# An antibody Fv against 4-hydroxybenzoyl-CoA thioesterase

The binder covered a mixed surface on 4-hydroxybenzoyl-CoA thioesterase from Actinomycetota: β-strands bearing polar and charged side chains, a short glycine-asparagine turn, and a proline-rich loop leading into a helix.

Target sequence: MSYVHTLRVRYGECDMQRVVFNANYFAYCDDAVDTWTRFALADELKKAGTTTDLHAVGFDFMLKTTQLTWHSPVKFGDTLDMKCEVSRWGNSSFDVAINGVVNGDSRFDAVITYVSVDPVTQRPAPIPTIVKEALSQ

Starting design: VH: QVHLQQSGAELMKPGASVKISCKATGYNITKYDMEWVKQRPGHGLEWLGEINPQPNIAHYNEKFKGKATFTTDTSSNTAYMQLSSLTSEDSAVYYCSRFDFLDGLAYWGQGTSVTVSS VL: DIVMTQATPSIPVTPGESVSISCRSNKSLVASDGVTYLYWFLQRPGQSPRLLIFRASNRASGVPDRFSGSGSGTAFTLRISRVEAADVGIYFCLQSLDDVRTFGAGTKLELK

Co-folded model of the target and the binder:
Amino acid sequence: MSYVHTLRVRYGECDMQRVVFNANYFAYCDDAVDTWTRFALADELKKAGTTTDLHAVGFDFMLKTTQLTWHSPVKFGDTLDMKCEVSRWGNSSFDVAINGVVNGDSRFDAVITYVSVDPVTQRPAPIPTIVKEALSQ
Amino acid sequence: QVHLQQSGAELMKPGASVKISCKATGYNITKYDMEWVKQRPGHGLEWLGEINPQPNIAHYNEKFKGKATFTTDTSSNTAYMQLSSLTSEDSAVYYCSRFDFLDGLAYWGQGTSVTVSS
Amino acid sequence: DIVMTQATPSIPVTPGESVSISCRSNKSLVASDGVTYLYWFLQRPGQSPRLLIFRASNRASGVPDRFSGSGSGTAFTLRISRVEAADVGIYFCLQSLDDVRTFGAGTKLELK
């Protein structure tokens, strides 16, 4: 199943030609995944007494690699929909595929590899069962 | 059903290279990492490492870095392991594996015997 | 690397007996999620390994309830009640807590 993260492109994210700077696509993707993980784990976080702290459920993750392919520019004022899904499961890593869409037109695709880490040791650790379940829907 | 079918036994000369295939059926290999395991009599099982099939990023056990090289061909749904500069220490049975420990599942190929003769 | 130790290389058994196979780690296998990342495999003669127990104590599908895993932290036990001829083989523990997986050396179960 997929998650859709929506944002509106602001003036400060764009160059003089009113297109989004390449670096800001990474920030968009980070925001999408960050929001998705907390949304998907909302019930488990609430049981742990938080709305935002993934450490409370024994989880953290670090970005390892991003591959991003631009098809056409995202521009000032666009409403950008980012469709997110896990495209690969490893033991201690997973990939998130993101398709960025404006008015039905695919503007970019990204694949981001995350490493699951233990929040205490900060070393790679197995993906917790509750995380895999939450992100698999 | 998930199934991992490995290539047949290999008889090799010292110093040569060998490439072992592992064809997956019942799933798309891009969805899960593939693991490689070595088994010699008297040495038990040794984990060689794993590969993310796309974009072909491997993580090796340091003991085998430079000895083993992992690749995949997503169009044929097949993983490969190449062993280089073969010695008698490389004579073993090699397995490809997909560990789904969250779901309490582990899939193993049938094993490929590599024999390095002098 | 996490070192897995199976101190007993071979255990002779008579069918119908109960047996315990031990495995130890040099570091705790409990992660911050509260899960113990310890696994048991059986390799019968001429076969690939088969998963018996995942996460220290959970039986894999199709594994008879006479197999049970216990322990936490650094000390683990696989118990087999009412051993059968089909239980002959080598039993391996495996840790999958960190990014390098390591196996115990194995414990061979043999009929007397």

All structures, and all judgments of whether binding rose, fell or held steady, were computed rather than measured. Binder residues are labelled heavy or light and numbered sequentially along each chain, and unlabelled residues belong to the target. Each variant was built on and compared with the working design, the best so far.

## Heavy K31D, P55Y and L102D with light Y37L

Heavy Lys31 shared a backbone hydrogen bond with Trp89, heavy Pro55 rested on Gln67, heavy Leu102 lay against Thr129 and Lys132, and light Tyr37 met Pro126. The variant was flagged as probably looser than the starting design. No reliable pose emerged to show which substitution was responsible.

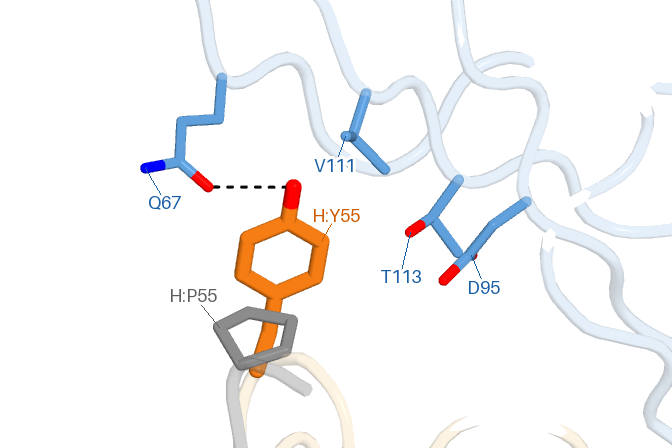
Heavy P55Y beside Gln67, Asp95, Val111 and Thr113, with the old side chain gray, the new one orange and target residues blue. Dashes in these pictures mark polar contacts in a single prediction; the discussion ignores those that don't recur across predictions.

## Heavy Q54R with light L97Y

Heavy Gln54 grazed Asp95, and light Leu97 skimmed Pro124, Ala125 and Pro126. In the model, these substitutions appeared to leave the binder worse at binding. Both added bulk, but the pose was too uncertain to show whether crowding mattered.

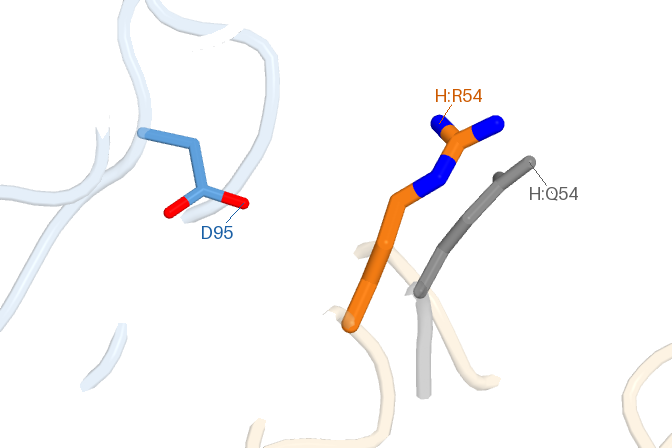
Heavy Q54R beside Asp95.

## Heavy T30P with light D98Q

Heavy Thr30 brushed Ser87 and Arg88, while light Asp98 just reached Pro124. This variant was predicted to bind about as strongly as the working design and was not kept.

Heavy Pro30 grazed Arg88, light Gln98 found no steady partner, and heavy Asn52 lost its hydrogen bond to Arg88. That bond and the two peripheral side chains probably contributed little.

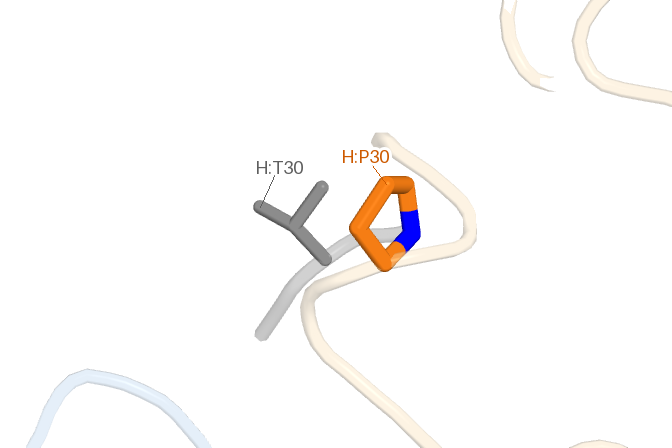
Heavy T30P, with no target residue near enough to draw.

## Heavy T30K with light D33Y

Heavy Thr30 lay at the fringe of Ser87 and Arg88, and light Asp33 sat against Pro128. When the substitutions were introduced, the modelled complex was weaker. Without a dependable pose, the cause remained open.

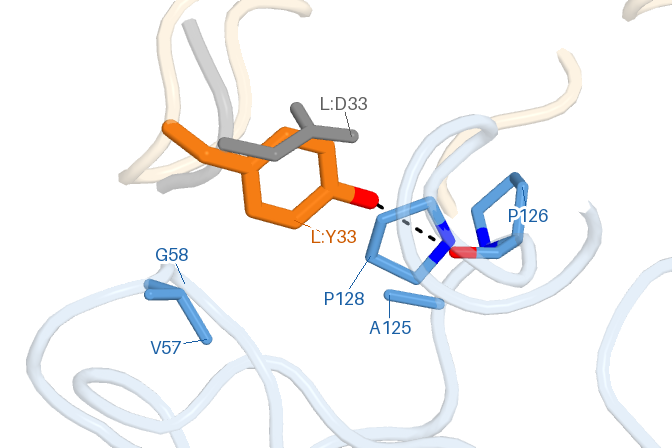
Light D33Y near Val57, Gly58, Pro126 and Pro128.

## Heavy P55T with light D98S

Heavy Pro55, in CDR-H2, contacted Gln67, and light Asp98, in CDR-L3, hardly reached Pro124. With these substitutions, predicted affinity rose sharply, and the variant became the working design.

Heavy Thr55 still met Gln67, light Ser98 had no lasting contact, and light Arg101 eased away from Asn91. The gains came from neighbours: heavy Asn52 hydrogen-bonded to Asp95, and heavy Gln54 to both Ser87 and Asp95. Proline restricts the backbone, so replacing it may have let CDR-H2 settle onto the strands, although the light-chain substitution could also have contributed.

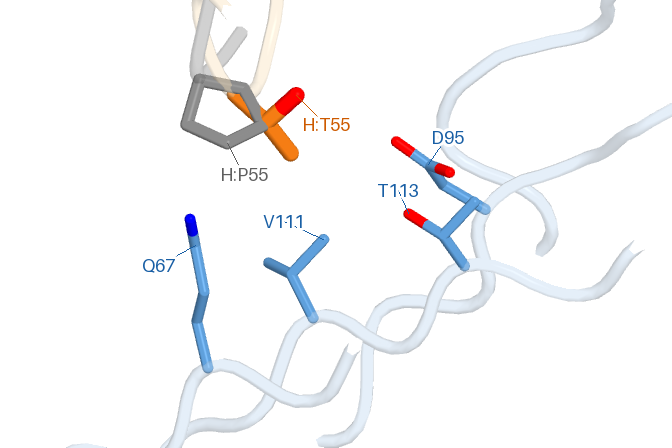
Heavy P55T beside Gln67, Asp95, Val111 and Thr113.

## Heavy Q54R with light L97Y, revisited

Heavy Gln54 now bonded to Ser87 and Asp95 and leaned on Val111, while light Leu97 still skimmed Pro124 through Pro126. The pair was flagged as probably much looser than the working design.

Heavy Arg54 formed a salt bridge with Asp95 and a hydrogen bond to Gln67, but light Tyr97 only grazed Pro126. The light chain gained contacts with Asn91, while heavy Phe99 lost its backbone bond there, heavy Asn52 its bond to Arg88, and heavy Thr55 its contact with Gln67. Tyrosine may have suited the proline-rich loop poorly, though these mixed changes did not settle the cause.

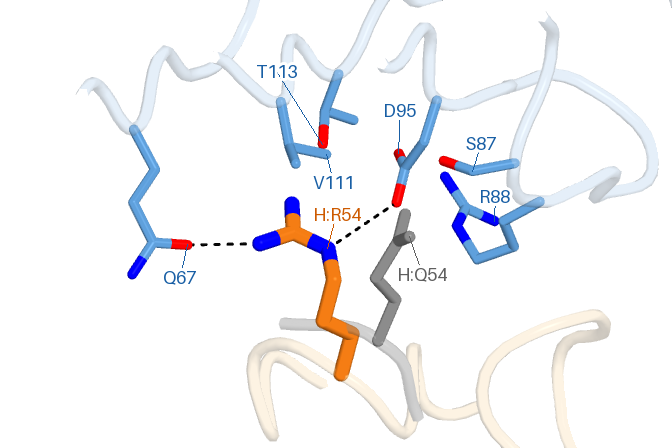
Heavy Q54R among Gln67, Ser87, Arg88, Asp95 and Val111.

## Heavy T55Y and F99W with light S32G and Y37L

Heavy Thr55 touched Gln67, heavy Phe99 had a backbone hydrogen bond with Asn91, light Ser32 bonded to Asp118 and touched Pro119, and light Tyr37 met Pro126. In the model, the variant appeared far worse at binding and had no reliable pose. Larger heavy-chain rings may have crowded the interface, while the light chain gave up a hydrogen-bonding serine and an aromatic partner for proline.

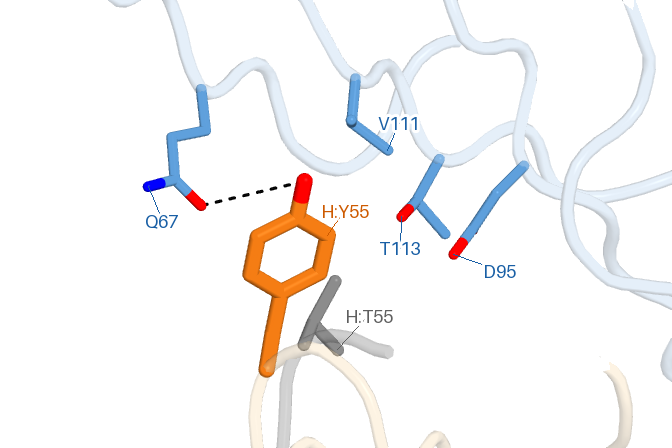
Heavy T55Y beside Gln67, Asp95, Val111 and Thr113.

## Heavy I57F with light Y37H, S96A and R101G

Light Tyr37 rested on Pro126. The other contacts were faint: heavy Ile57 with Thr65 and Gln67, light Ser96 with Pro126, and light Arg101 with Asn91. This variant was predicted to bind much more weakly than the working design.

Heavy Phe57 reached Lys64, light His37 and light Leu97 met Pro126, and light Ala96 made a backbone bond with Asn91, while light Gly101 had no steady partner. Heavy Thr55 left Gln67, and heavy Phe99 and heavy Phe101 lost their backbone bonds with Asn91. The new contacts perhaps failed to compensate for a looser hold of CDR-H3 on the turn.

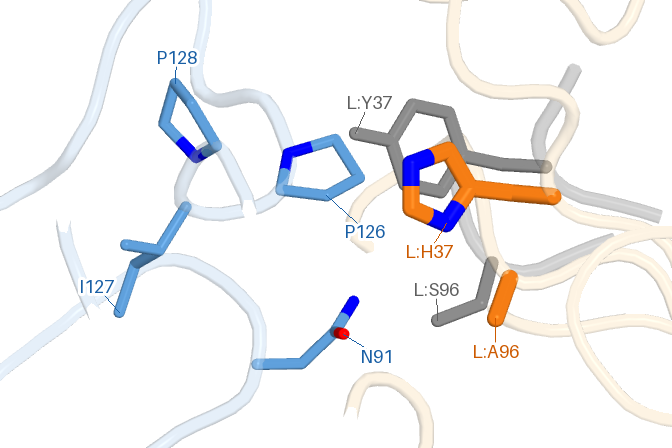
Light Y37H and S96A near Asn91, Pro126, Ile127 and Pro128.

## Heavy Q54R and I57E

Heavy Gln54 engaged Ser87, Asp95 and Val111, and heavy Ile57 brushed Thr65 and Gln67. When both were replaced, the computed complex was weaker.

Heavy Arg54 paired with Asp95 and hydrogen-bonded to Gln67 and Thr113. Further salt bridges joined heavy Glu57 to Lys64 and heavy Asp100 to Lys132. However, heavy Asn52 lost its bonds to Arg88 and Asp95, and heavy Thr55 left Gln67. Charged groups must shed water to pair, so the new bridges may not have repaid those losses.

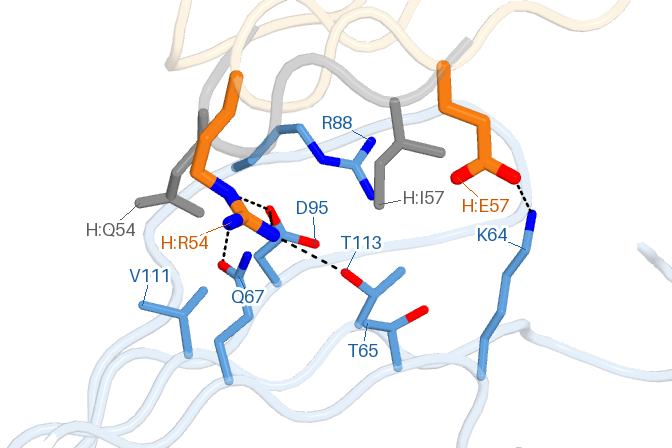
Heavy Q54R and I57E near Lys64, Thr65, Gln67, Asp95 and Thr113.

## Heavy F101Y and L102P with light Y37L and S96R

Heavy Phe101 held Asn91 through packing and a backbone bond, and heavy Leu102 lay against Ile127 and Lys132. Light Tyr37 met Pro126, which light Ser96 grazed. With these substitutions, expected affinity fell steeply, and no trustworthy pose remained. Proline may have distorted CDR-H3, or arginine crowded the light-chain side, but neither was tested alone.

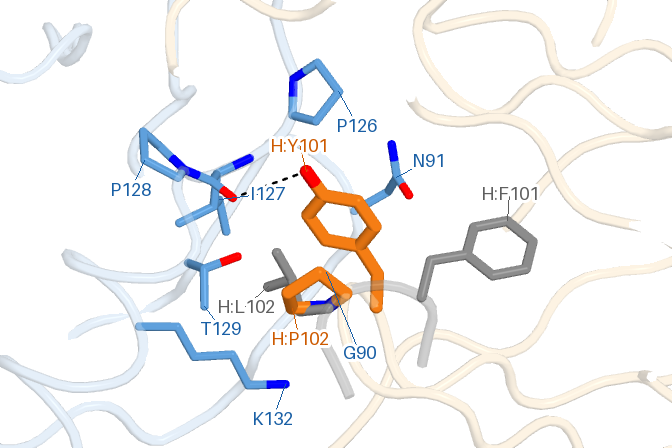
Heavy F101Y and L102P near Asn91, Ile127, Thr129 and Lys132.

## Heavy Q54R, T55N and D103R with light R101F

Heavy Gln54 engaged Ser87, Asp95 and Val111, heavy Thr55 touched Gln67, heavy Asp103 formed a salt bridge with Lys132, and light Arg101 brushed Asn91. The variant was flagged as probably tighter and became the working design.

The binder shifted on the target. Heavy Arg54 paired with Asp95, bonded to Gln67 and Thr113, and lay on Val111. Heavy Asn55 only grazed Thr65 and Thr113, and heavy Arg103 had no steady partner. Light Phe101 settled against Asn91, heavy Phe99 against Gly90 and Asn91, and heavy Phe101 against Trp89. Heavy Lys31 and heavy Tyr32 released Trp89, and heavy Asn52 lost its bond to Arg88.

Aromatic packing around the turn plausibly outweighed the losses. Heavy Arg54 had made similar contacts in losing variants, so its value probably depended on the accompanying substitutions.

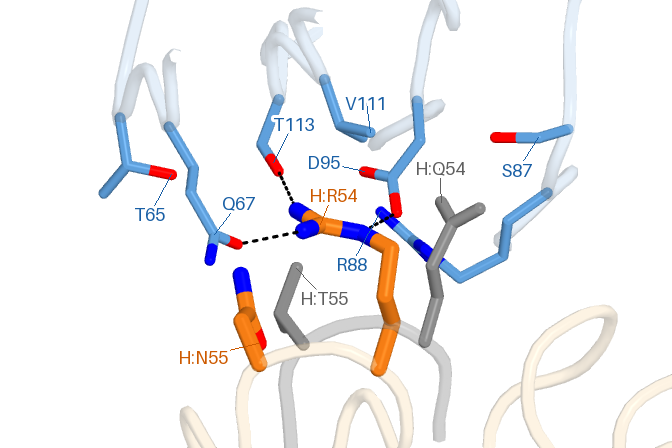
Heavy Q54R and T55N near Thr65, Gln67, Asp95, Val111 and Thr113.

## Heavy D33E, N52L and F101P with light S96G

Heavy Asp33 formed a salt bridge with Arg88, and heavy Asn52 leaned on Arg88 while bonding to Asp95. Heavy Phe101 nestled among Trp89, Ile127, Thr129 and Lys132, and light Ser96 had a backbone bond with Asn91. In the model, the variant appeared much poorer at binding. Its pose was unresolved, but leucine lacks asparagine's hydrogen-bonding amide, and proline probably could not fill the space left by a phenyl ring.

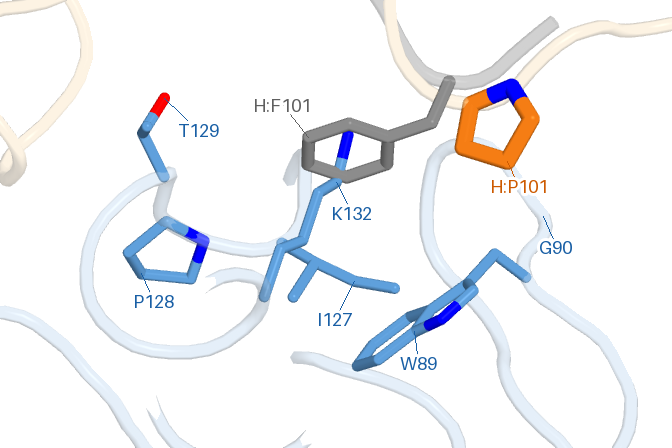
Heavy F101P among Trp89, Ile127, Thr129 and Lys132.

## Heavy D33S, N52F, F99I and F101Y

Heavy Asp33 and heavy Asn52 held the Arg88-Asp95 patch, heavy Phe99 covered Gly90 and Asn91, and heavy Phe101 sat between Trp89 and the helix. This variant was predicted to bind far more weakly than the working design. It could not be placed reliably, though removing the polar partners of both Arg88 and Asp95 was a plausible cost.

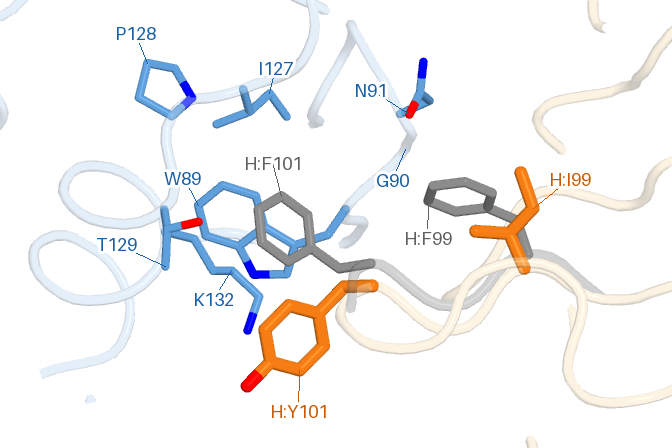
Heavy F101Y and F99I, laid onto the working design's pose, near Trp89, Gly90, Asn91 and Lys132.

## Heavy F101K with light Y37A, D99L and F101I

Heavy Phe101 contacted Trp89, Ile127, Thr129 and Lys132. Light Tyr37 met Pro126, light Asp99 met Pro124, and light Phe101 met Asn91. When the substitutions were introduced, the modelled complex was much weaker and had no dependable pose. Losing three aromatic rings probably reduced packing, and the new lysine may have been repelled by Lys132.

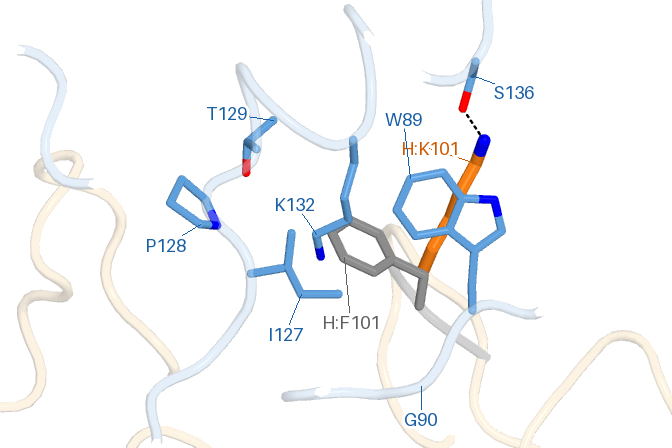
Heavy F101K among Trp89, Ile127, Thr129, Lys132 and Ser136.

## Heavy D33K and N52D with light S32H and S98D

Heavy Asp33 paired with Arg88, heavy Asn52 engaged Arg88 and Asp95, light Ser32 bonded to the Gly58 backbone, and light Ser98 grazed Asn91. With these substitutions, predicted affinity dropped greatly. The pose was uncertain, but repulsion offered a likely reason, since the earlier arrangement would put lysine beside Arg88 and aspartate beside Asp95.

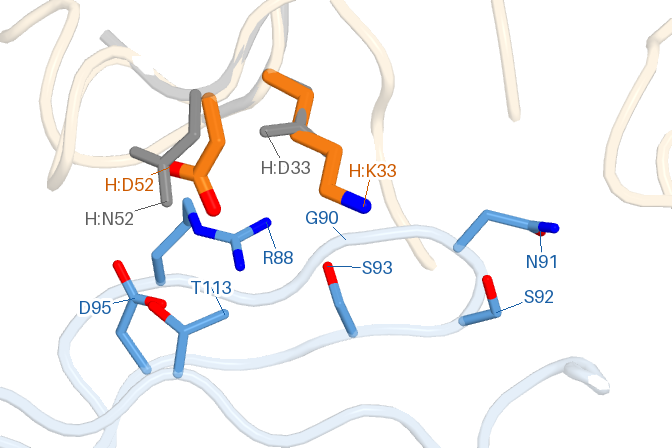
Heavy D33K and N52D, laid onto the working design's pose, near Arg88, Asn91 and Asp95.

## The final design

The best design carried heavy Q54R, P55N (by way of threonine) and D103R, with light D98S and R101F. It was predicted to bind far better than the starting design, and its interface was modelled with confidence.

Final sequence: VH: QVHLQQSGAELMKPGASVKISCKATGYNITKYDMEWVKQRPGHGLEWLGEINPRNNIAHYNEKFKGKATFTTDTSSNTAYMQLSSLTSEDSAVYYCSRFDFLRGLAYWGQGTSVTVSS VL: DIVMTQATPSIPVTPGESVSISCRSNKSLVASDGVTYLYWFLQRPGQSPRLLIFRASNRASGVPDRFSGSGSGTAFTLRISRVEAADVGIYFCLQSLSDVFTFGAGTKLELK

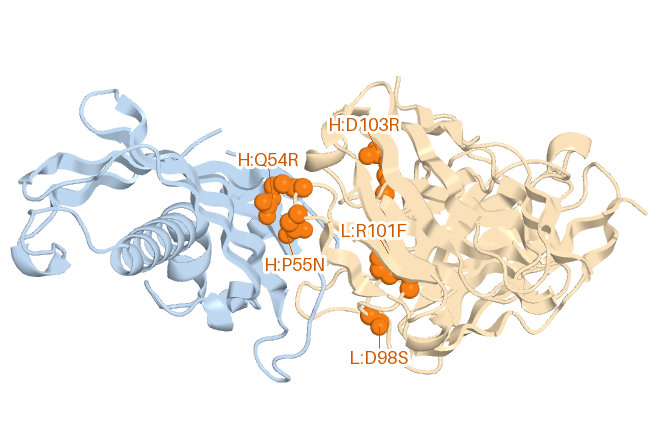
The whole final complex, with the target pale blue, the binder pale orange and side chains that differ from the start as orange spheres.

## What the target wanted from a binder

On the strands, the predictions favored complementary polar groups: an acid at heavy 33 for Arg88, a neutral amide at heavy 52 for Asp95, and a long hydrogen-bond donor at heavy 54. Arginine served there only in combination with other substitutions. Both improvements placed a small polar residue at heavy 55.

Around the turn and helix, they favored phenylalanines at heavy 99, heavy 101 and light 101. Along the proline-rich loop, the best model kept light Tyr37 and light Leu97 on Pro126, light Asp99 on Pro124 and light Asp33 on Pro128. Hydrogen bonds from light Ser32 to Gly58 and from light Arg55 to Thr129 added to this side of the interface.

The predictions disfavored variants that set like charges against Arg88 or Asp95, put proline into CDR-H3, placed tyrosine at heavy 55 or light 97, or replaced heavy Phe101 or light Tyr37. Because every variant combined substitutions, these preferences remained inferences. Added salt bridges did not guarantee better predicted binding, and each had to be weighed against the contacts lost elsewhere.